# Editing a nanobody against Pcc1

The binder covers a largely helical surface of Pcc1, a transcription factor from Galdieria. Two separate stretches of the target chain form this patch, which mixes aliphatic and aromatic side chains with polar and charged ones.

Target sequence: MESESSTWPCYEEHWVPFASPDLALVALKSIQADPELRPNQVKRILSVQDNSLHVQLYAKDERALRMALQSLQQMIYVVQTAITWFSTDYWKTAA

Starting nanobody (VHH): QVQLVESGGGLVQPGGSLRLSCAASGSLARAKLVGWYRQAPGEQRESVASMLLTIPSRYADSVKGRFTISRDNAKNTVALQMNSLKPEDTAVYYCHAVRFSPRGAVEYWGQGTQVTVSS

This is the structural model for those sequences.
Amino acid sequence: MESESSTWPCYEEHWVPFASPDLALVALKSIQADPELRPNQVKRILSVQDNSLHVQLYAKDERALRMALQSLQQMIYVVQTAITWFSTDYWKTAA
Amino acid sequence: QVQLVESGGGLVQPGGSLRLSCAASGSLARAKLVGWYRQAPGEQRESVASMLLTIPSRYADSVKGRFTISRDNAKNTVALQMNSLKPEDTAVYYCHAVRFSPRGAVEYWGQGTQVTVSS
């Protein structure tokens, strides 16, 4: 008899702060535009709470959770970098 | 490798309108930041309008209320609607896109399209 689970036993949540709720929303929309790579192994729920991006990750096992976290951390870093570029206008610094 | 190609430039009278379009050879969905810059002869290149993903939009003070940036990832294009054009808007306009990765940012520039505003 093989064991089975109808649940996602591995779970982690994070809050990622941004300078404003509008920027947290930009982050949410940017990450949601990238499809979940392994939807049968990971469930990813993103929301905005105040100026923070709230991240909830459910995974079938610890390896899937770790891989999803690493991928998400890379996506968040990319968005934070893009926000920094957006906040720094070339024409303001070239004056 | 992404290549950007601008179109829609030309000669227009003051008060007129133009719509610039930028087409990409690769998917613009991966370029989280897109924008338009311009450069007049003897001037530094300046940011005109920028857009993070699909969220509006930063504009140079000199163009606010007159120019509108938009993005269509399905058509793989970025556009700049330019209304109430002035002689001071005369410049070469460049499409700009930035892809970000954990290793850094990669910028892509078009070759430019000339906009001339004169009577």

Residues are numbered sequentially along each chain, without an antibody numbering scheme. Every structure and outcome here is a computed prediction, not a laboratory measurement.

At the outset, the binder's L33, V98, F100, A105 and E107 surround target W85, while its L33, S50, L52 and R58 meet target F86. Binder K32, L53 and I55 reach the other stretch, around target V26 and S30. All edits are to the binder. Each mutant is made from and compared with the reference, the best design so far, and replaces it only by improving on it.

## L52G

Does L52G do anything to binding at all?

Result: Yes, it is predicted to weaken it. In CDR2, L52 rests against target A82, I83 and F86, a nonpolar cluster well suited to leucine. With glycine, the binder cannot be placed with confidence. Removing the side chain probably leaves a hollow and loosens the loop.

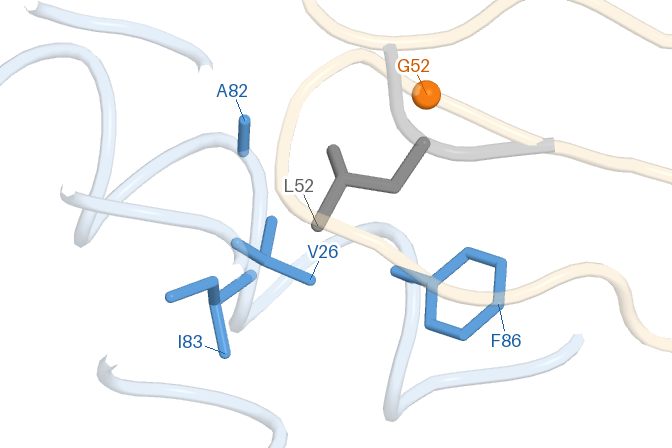
L52G laid onto the earlier pose beside target V26, A82, I83 and F86, with the old side chain gray, the new residue orange and the target blue. Each close-up shows one of several predicted models, with close polar atoms joined by dashes; the text goes by what most predictions agree on, which may be fewer bonds.

## L53F/F100L

Would you expect L53F/F100L to destabilise the binder–target complex?

Result: Yes, the complex is likely destabilised. L53 in CDR2 touches target S30, and F100 in CDR3 covers target T81, A82 and W85. The mutant has no reliable docking position. A ring may crowd the first site, or leucine may underfill the second, but the two effects cannot be separated.

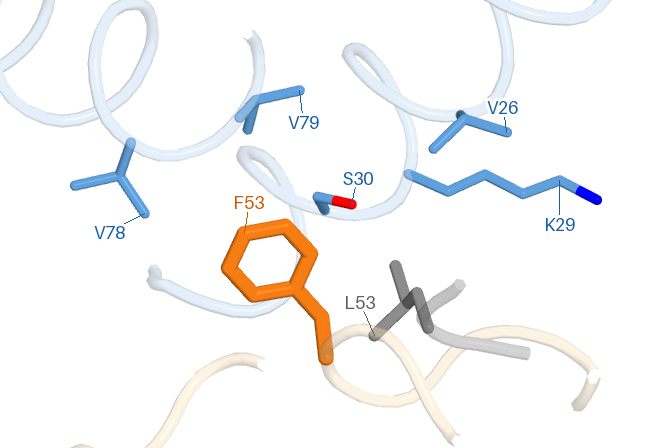
L53F with target V26, K29, S30, V78 and V79.

## S57A

What is the call on S57A: keep, cut, or indifferent?

Result: Keep; predicted binding improves. S57 in CDR2 only grazes target F86, and alanine makes no consistent contact. The gains appear elsewhere, as binder I55 meets target F86 and binder P102 meets target V78. The effect seems indirect, perhaps through the shape of the loop. The S57A mutant becomes the reference.

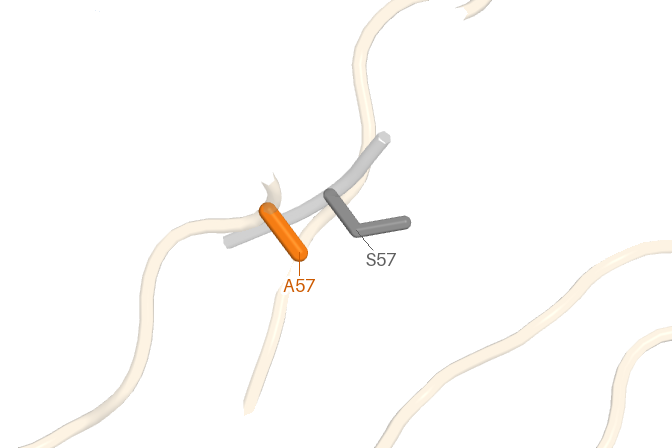
S57A, with no target residue near enough to draw.

## F100V/E107L

Is the F100V/E107L mutant likely to gain or lose affinity for the target?

Result: It is likely to lose a great deal. Both CDR3 residues lie against target W85, and F100 also covers T81 and A82. Replacing a broad ring with a short branched side chain, and an acid with a hydrocarbon, leaves the binding position uncertain. This mutant alone cannot apportion the loss.

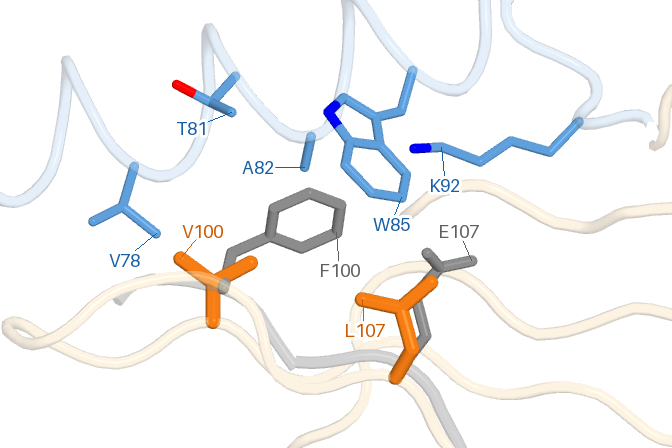
F100V/E107L laid onto the earlier pose, with target V78, T81, A82, W85 and K92.

## T54D/A105P

Would T54D/A105P leave the binder holding the target any differently from the reference?

Result: Yes, more strongly, according to the prediction. T54 in CDR2 only brushes target K29, whereas aspartate lies against it and forms a salt bridge. In CDR3, proline keeps alanine's contact with target W85 and may stiffen the loop. Binder K32 also gains packing against target S30. Either edit could be responsible, and both pass into the new reference.

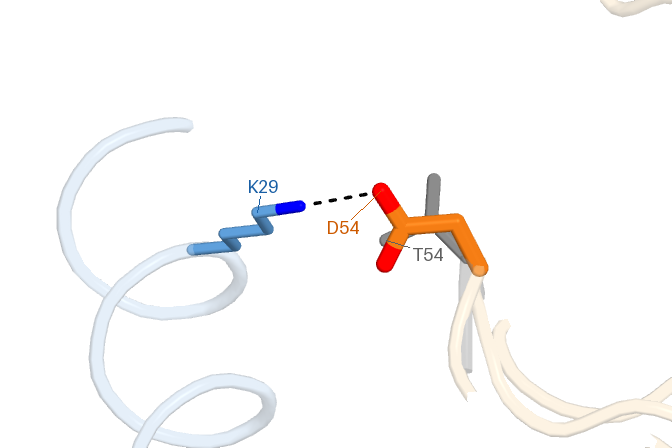
T54D with target K29.

## Y59K/V98K

Is Y59K/V98K a good idea or a bad idea for binding?

Result: A bad idea; predicted binding drops sharply. Y59 in CDR2 has no lasting contact with the target, while V98 in CDR3 sits against target W85. No dependable pose emerges with the lysines. Burying a charge beside the tryptophan could be costly, though the loss of Y59 may also contribute.

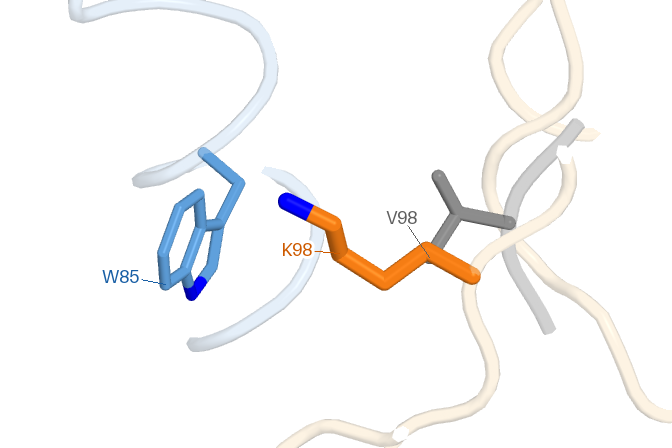
V98K with target W85.

## I55F

Does I55F have any effect on binding?

Result: Yes, it greatly weakens predicted binding. In the reference, I55 of CDR2 fits among target D22, V26 and F86, spanning both stretches of the patch. With phenylalanine, the placement of the binder becomes unreliable. Both side chains are hydrophobic, so the likely problem is shape: a rigid ring may not fit where isoleucine does.

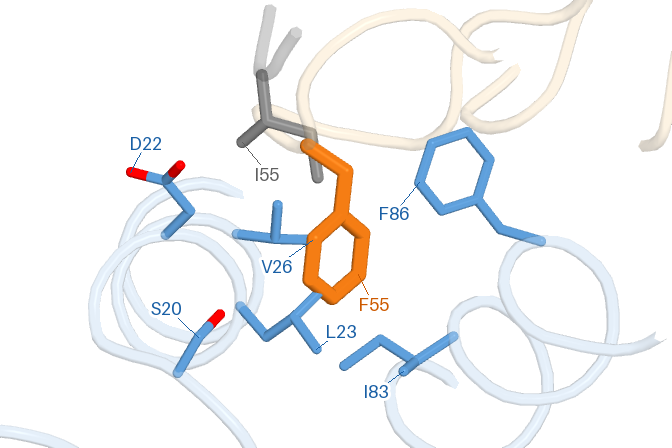
I55F laid onto the earlier pose, with target S20, D22, L23, V26, I83 and F86.

## Y59W

Would you expect Y59W to make the complex less stable?

Result: Yes, stability likely falls. Neither tyrosine nor tryptophan at this CDR2 position touches the target consistently. Binder K32 loses its packing against target S30, but the contacts do not explain how the edit causes this.

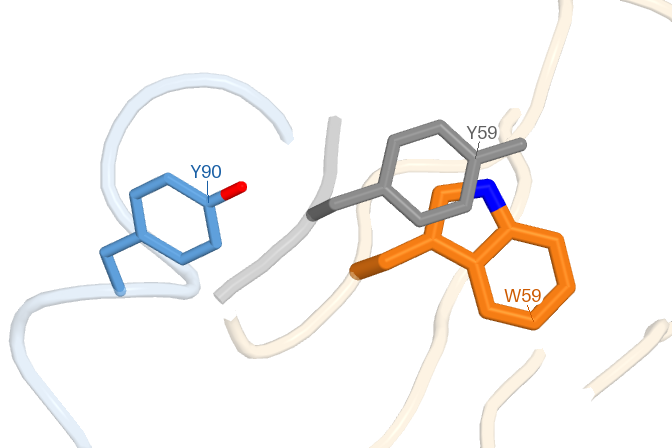
Y59W with target Y90.

## S50G

Keep, cut, or indifferent on S50G?

Result: Indifferent; predicted binding is about flat. S50 in CDR2 skims target F86, and glycine skims target W91 instead. The binder shifts, bringing its F100 against target S30, I31 and M75. Meanwhile binder L33 leaves target W85 and F86, and binder L52 leaves target I83. Gains and losses appear to cancel, and serine stays.

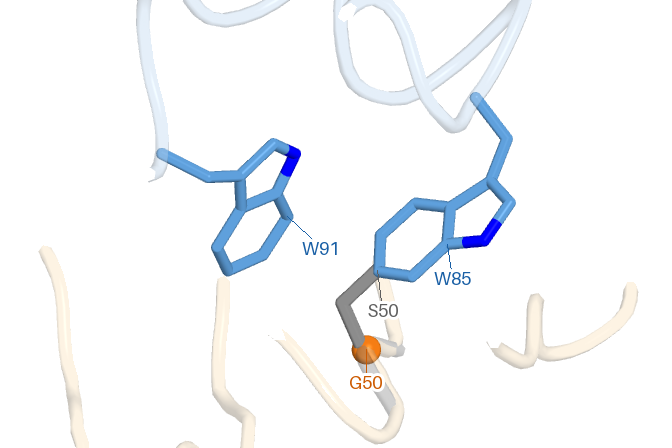
S50G with target W85 and W91, the old binder laid onto the new pose.

## F100Y

Is the F100Y mutant likely to gain or lose affinity?

Result: It is likely to lose much of it. Tyrosine adds only a hydroxyl to the ring that covers target T81, A82 and W85, yet the binder no longer docks convincingly. The site may lack room for that group, or a hydrogen-bond partner to compensate for burying it.

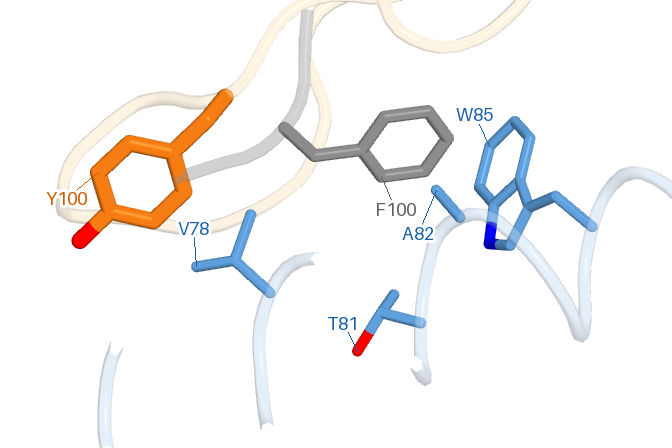
F100Y laid onto the earlier pose, with target V78, T81, A82 and W85.

## E107D

Would the E107D mutant bind any differently from the reference?

Result: Yes, it is expected to bind more weakly. E107 lies along target W85 and hydrogen-bonds to target Y90. Aspartate, one carbon shorter, hardly reaches W85 and loses that bond. Binder K32 also loses packing on target S30, and binder R58 its hydrogen bond to the backbone of target S87. Since the charge is unchanged, reach seems to matter.

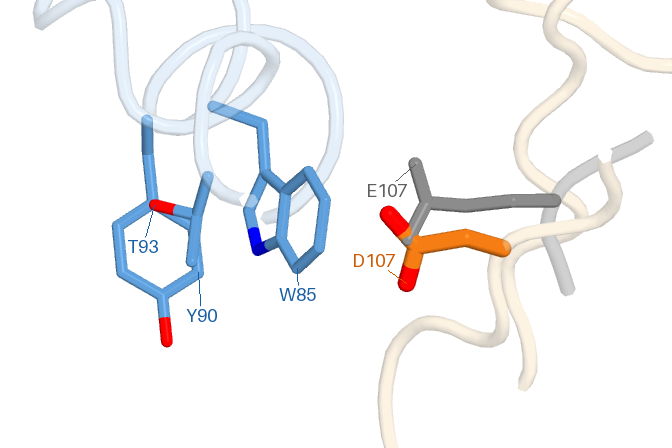
E107D with target W85, Y90 and T93.

## L28I

Good idea or bad idea for binding: L28I?

Result: Neither, really. Predicted binding holds steady. This CDR1 position makes no persistent target contact with either residue, so exchanging similar hydrophobic side chains probably changes little. The reference keeps leucine.

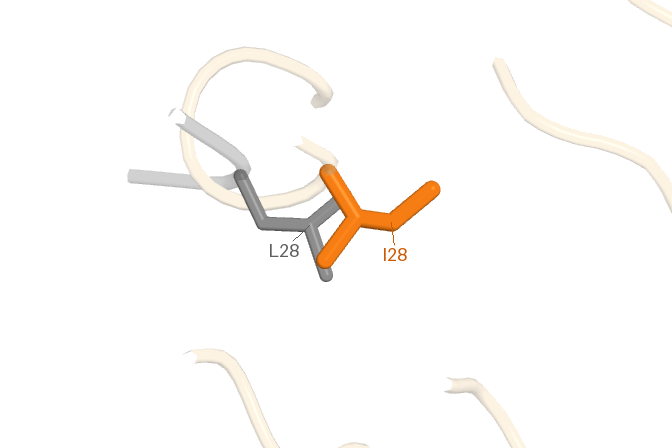
L28I, with no target residue close enough to show.

## L33A

Does L33A do anything to binding?

Result: Yes, it is predicted to weaken it severely. L33 in CDR1 touches both target W85 and F86, while alanine reaches only F86. Binder R58 also loses its hydrogen bond to the backbone of target S87. A methyl group is apparently too small to bridge the two rings.

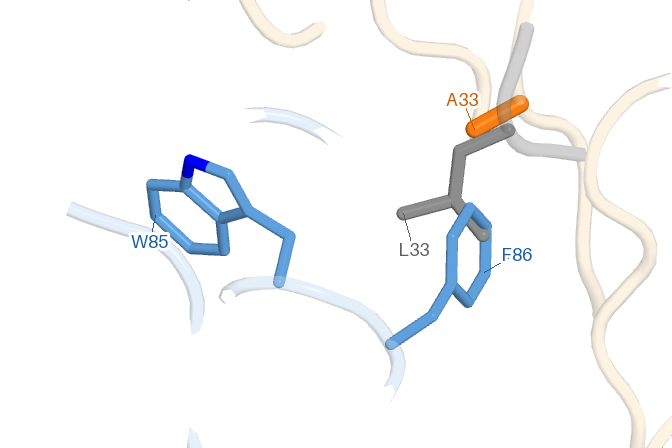
L33A with target W85 and F86.

## F100V

Would you expect F100V to destabilise the complex?

Result: Yes, it is likely to be strongly destabilised. Valine probably cannot cover target T81, A82 and W85 as phenylalanine does, and no trustworthy pose is found. This edit could therefore account for the earlier F100V/E107L result, leaving the effect of E107L unknown.

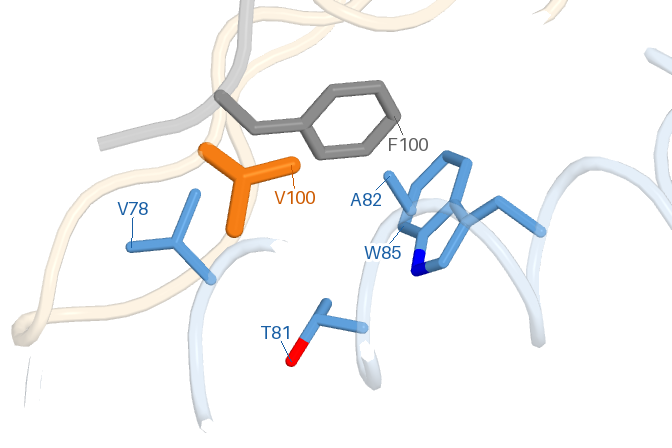
F100V with target V78, T81, A82 and W85.

## R58L/P102Y

What is the call on R58L/P102Y: keep, cut, or indifferent?

Result: Cut; predicted binding worsens. R58 in CDR2 lies against target F86 and S87 and hydrogen-bonds to the backbone of both. Leucine touches target F86 and W91, but its side chain cannot donate hydrogen bonds. In CDR3, replacing P102 with tyrosine trades packing on target V78 for a backbone hydrogen bond with target Q74.

The binder shifts, and its F100 leaves target T81 and W85 for S30, V78 and V79. The lost bonds and displaced ring may explain the decline, but neither edit can be singled out.

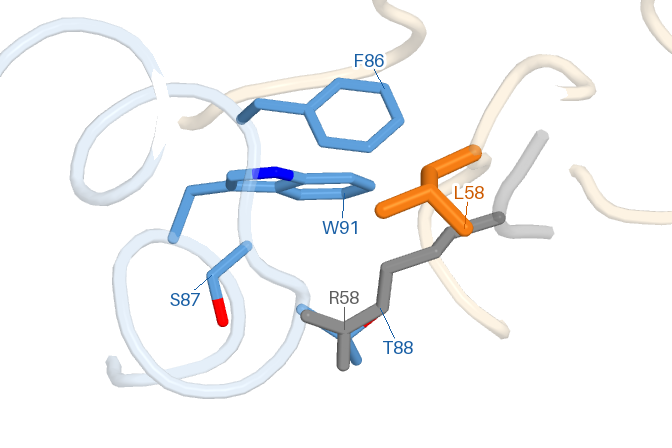
R58L with target F86, S87, T88 and W91.

## R58P

Is the R58P mutant likely to gain or lose affinity?

Result: A large loss is likely. Proline cannot supply arginine's hydrogen bonds to the backbone of target F86 and S87, and the binder's position becomes doubtful. Leucine lacks those bonds too, so the steeper fall here may reflect proline distorting the binder's own backbone, although the leucine mutant carries a second edit.

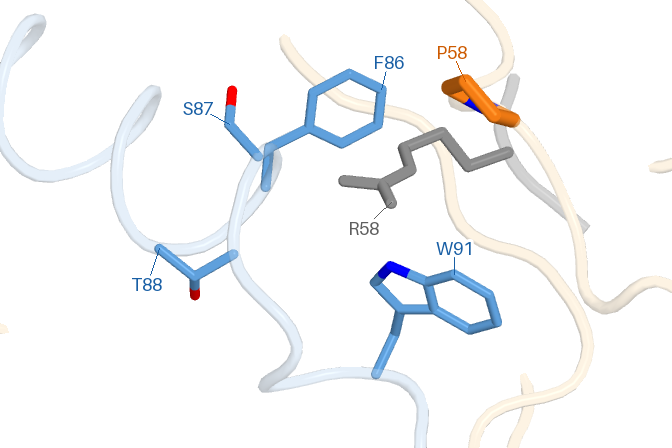
R58P laid onto the earlier pose, with target F86, S87, T88 and W91.

## F100H

Would F100H leave the binder holding the target any differently?

Result: Yes, far more weakly in the prediction. Histidine keeps a flat ring at the position facing target T81, A82 and W85, but it is smaller and more polar, and it yields no credible pose. Together with valine and tyrosine, this suggests that the site selects for both size and nonpolar character.

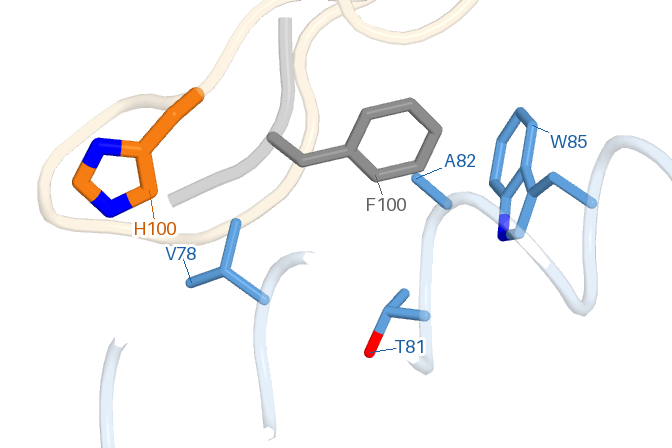
F100H laid onto the earlier pose, with target V78, T81, A82 and W85.

## P56L

Is P56L a good idea or a bad idea for binding?

Result: A good idea; predicted affinity rises substantially. P56 in CDR2 makes only glancing contact with target D22 and F86. Leucine settles against both and adds target L23, probably filling a partly hydrophobic space that proline leaves open.

Binder I55 gains target L25 and K29, while binder K32 gains target A82 and loses packing on S30. The salt bridge from binder D54 to target K29 disappears, so it does not seem essential. This mutant becomes the reference.

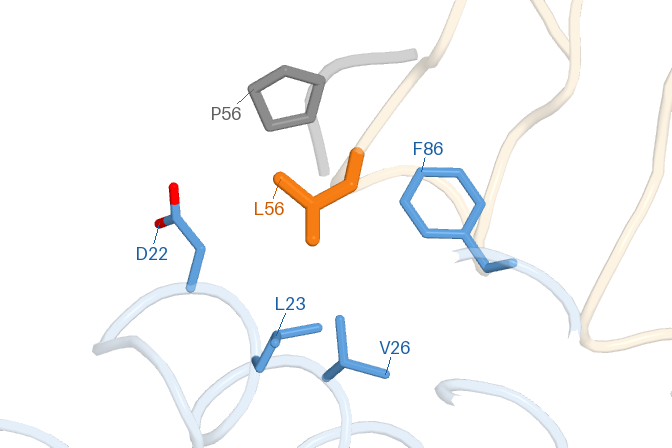
P56L with target D22, L23, V26 and F86.

## R58L/F100Y

Does R58L/F100Y change binding at all?

Result: Yes, it weakens predicted binding drastically. The binder adopts a different pose. Leucine at 58 meets target A82, I83 and F86, giving up arginine's bonds to the backbone of target F86 and S87 and its salt bridge with target D89. The ring at 100 leaves target T81, A82 and W85 for Q74, M75 and V78, and tyrosine hydrogen-bonds to target D34.

The new contacts apparently do not compensate. F100Y alone fares very poorly on an earlier reference, but the share of each edit here is unknown.

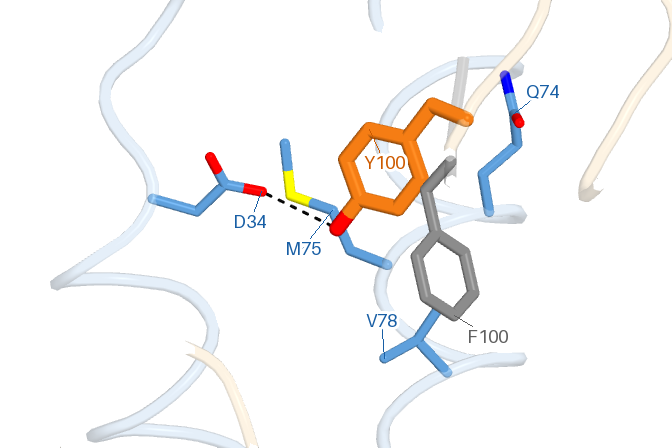
F100Y with target D34, Q74, M75 and V78, the old binder laid onto the new pose.

## The best design

The best design carries T54D/P56L/S57A/A105P. Its interface is modelled with confidence, and it is predicted to bind far better than the starting nanobody.

Final sequence: QVQLVESGGGLVQPGGSLRLSCAASGSLARAKLVGWYRQAPGEQRESVASMLLDILARYADSVKGRFTISRDNAKNTVALQMNSLKPEDTAVYYCHAVRFSPRGPVEYWGQGTQVTVSS

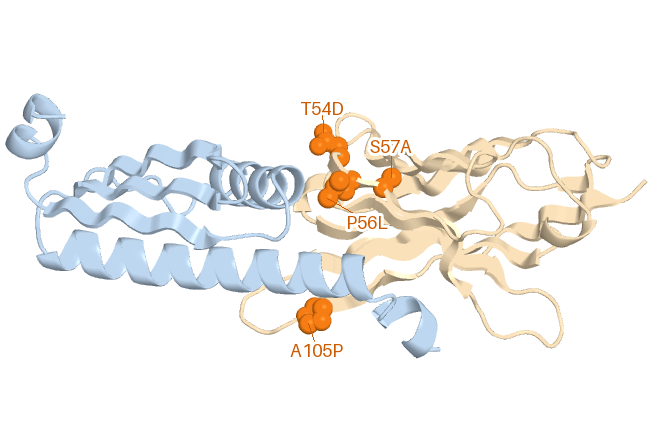
The final complex, with the target pale blue, the binder pale orange and the side chains that differ from the start as orange spheres.

## What this target wants from a binder

The predictions favor close, nonpolar packing around target W85 and F86. Binder position 33 suits a leucine that spans both rings, and position 100 prefers phenylalanine over target T81, A82 and W85. Binder L52 covers target A82, I83 and F86, with I55 alongside on V26. Leucine at 56 brings the largest predicted gain, joining target D22 and L23 to F86.

At the polar edge, the predictions favor long side chains: arginine at 58 for the target backbone at F86 and S87 and for D89, and glutamate at 107 beside W85. Alanine at 57 appears to help indirectly, while D54 and P105 are supported only as a pair.

The predictions argue against shrinking binder L33, L52 or E107, putting phenylalanine at 55, proline at 58 or tryptophan at 59, and replacing F100 with a smaller or more polar residue. Hydrophobic bulk seems to pay only where its shape fits the space.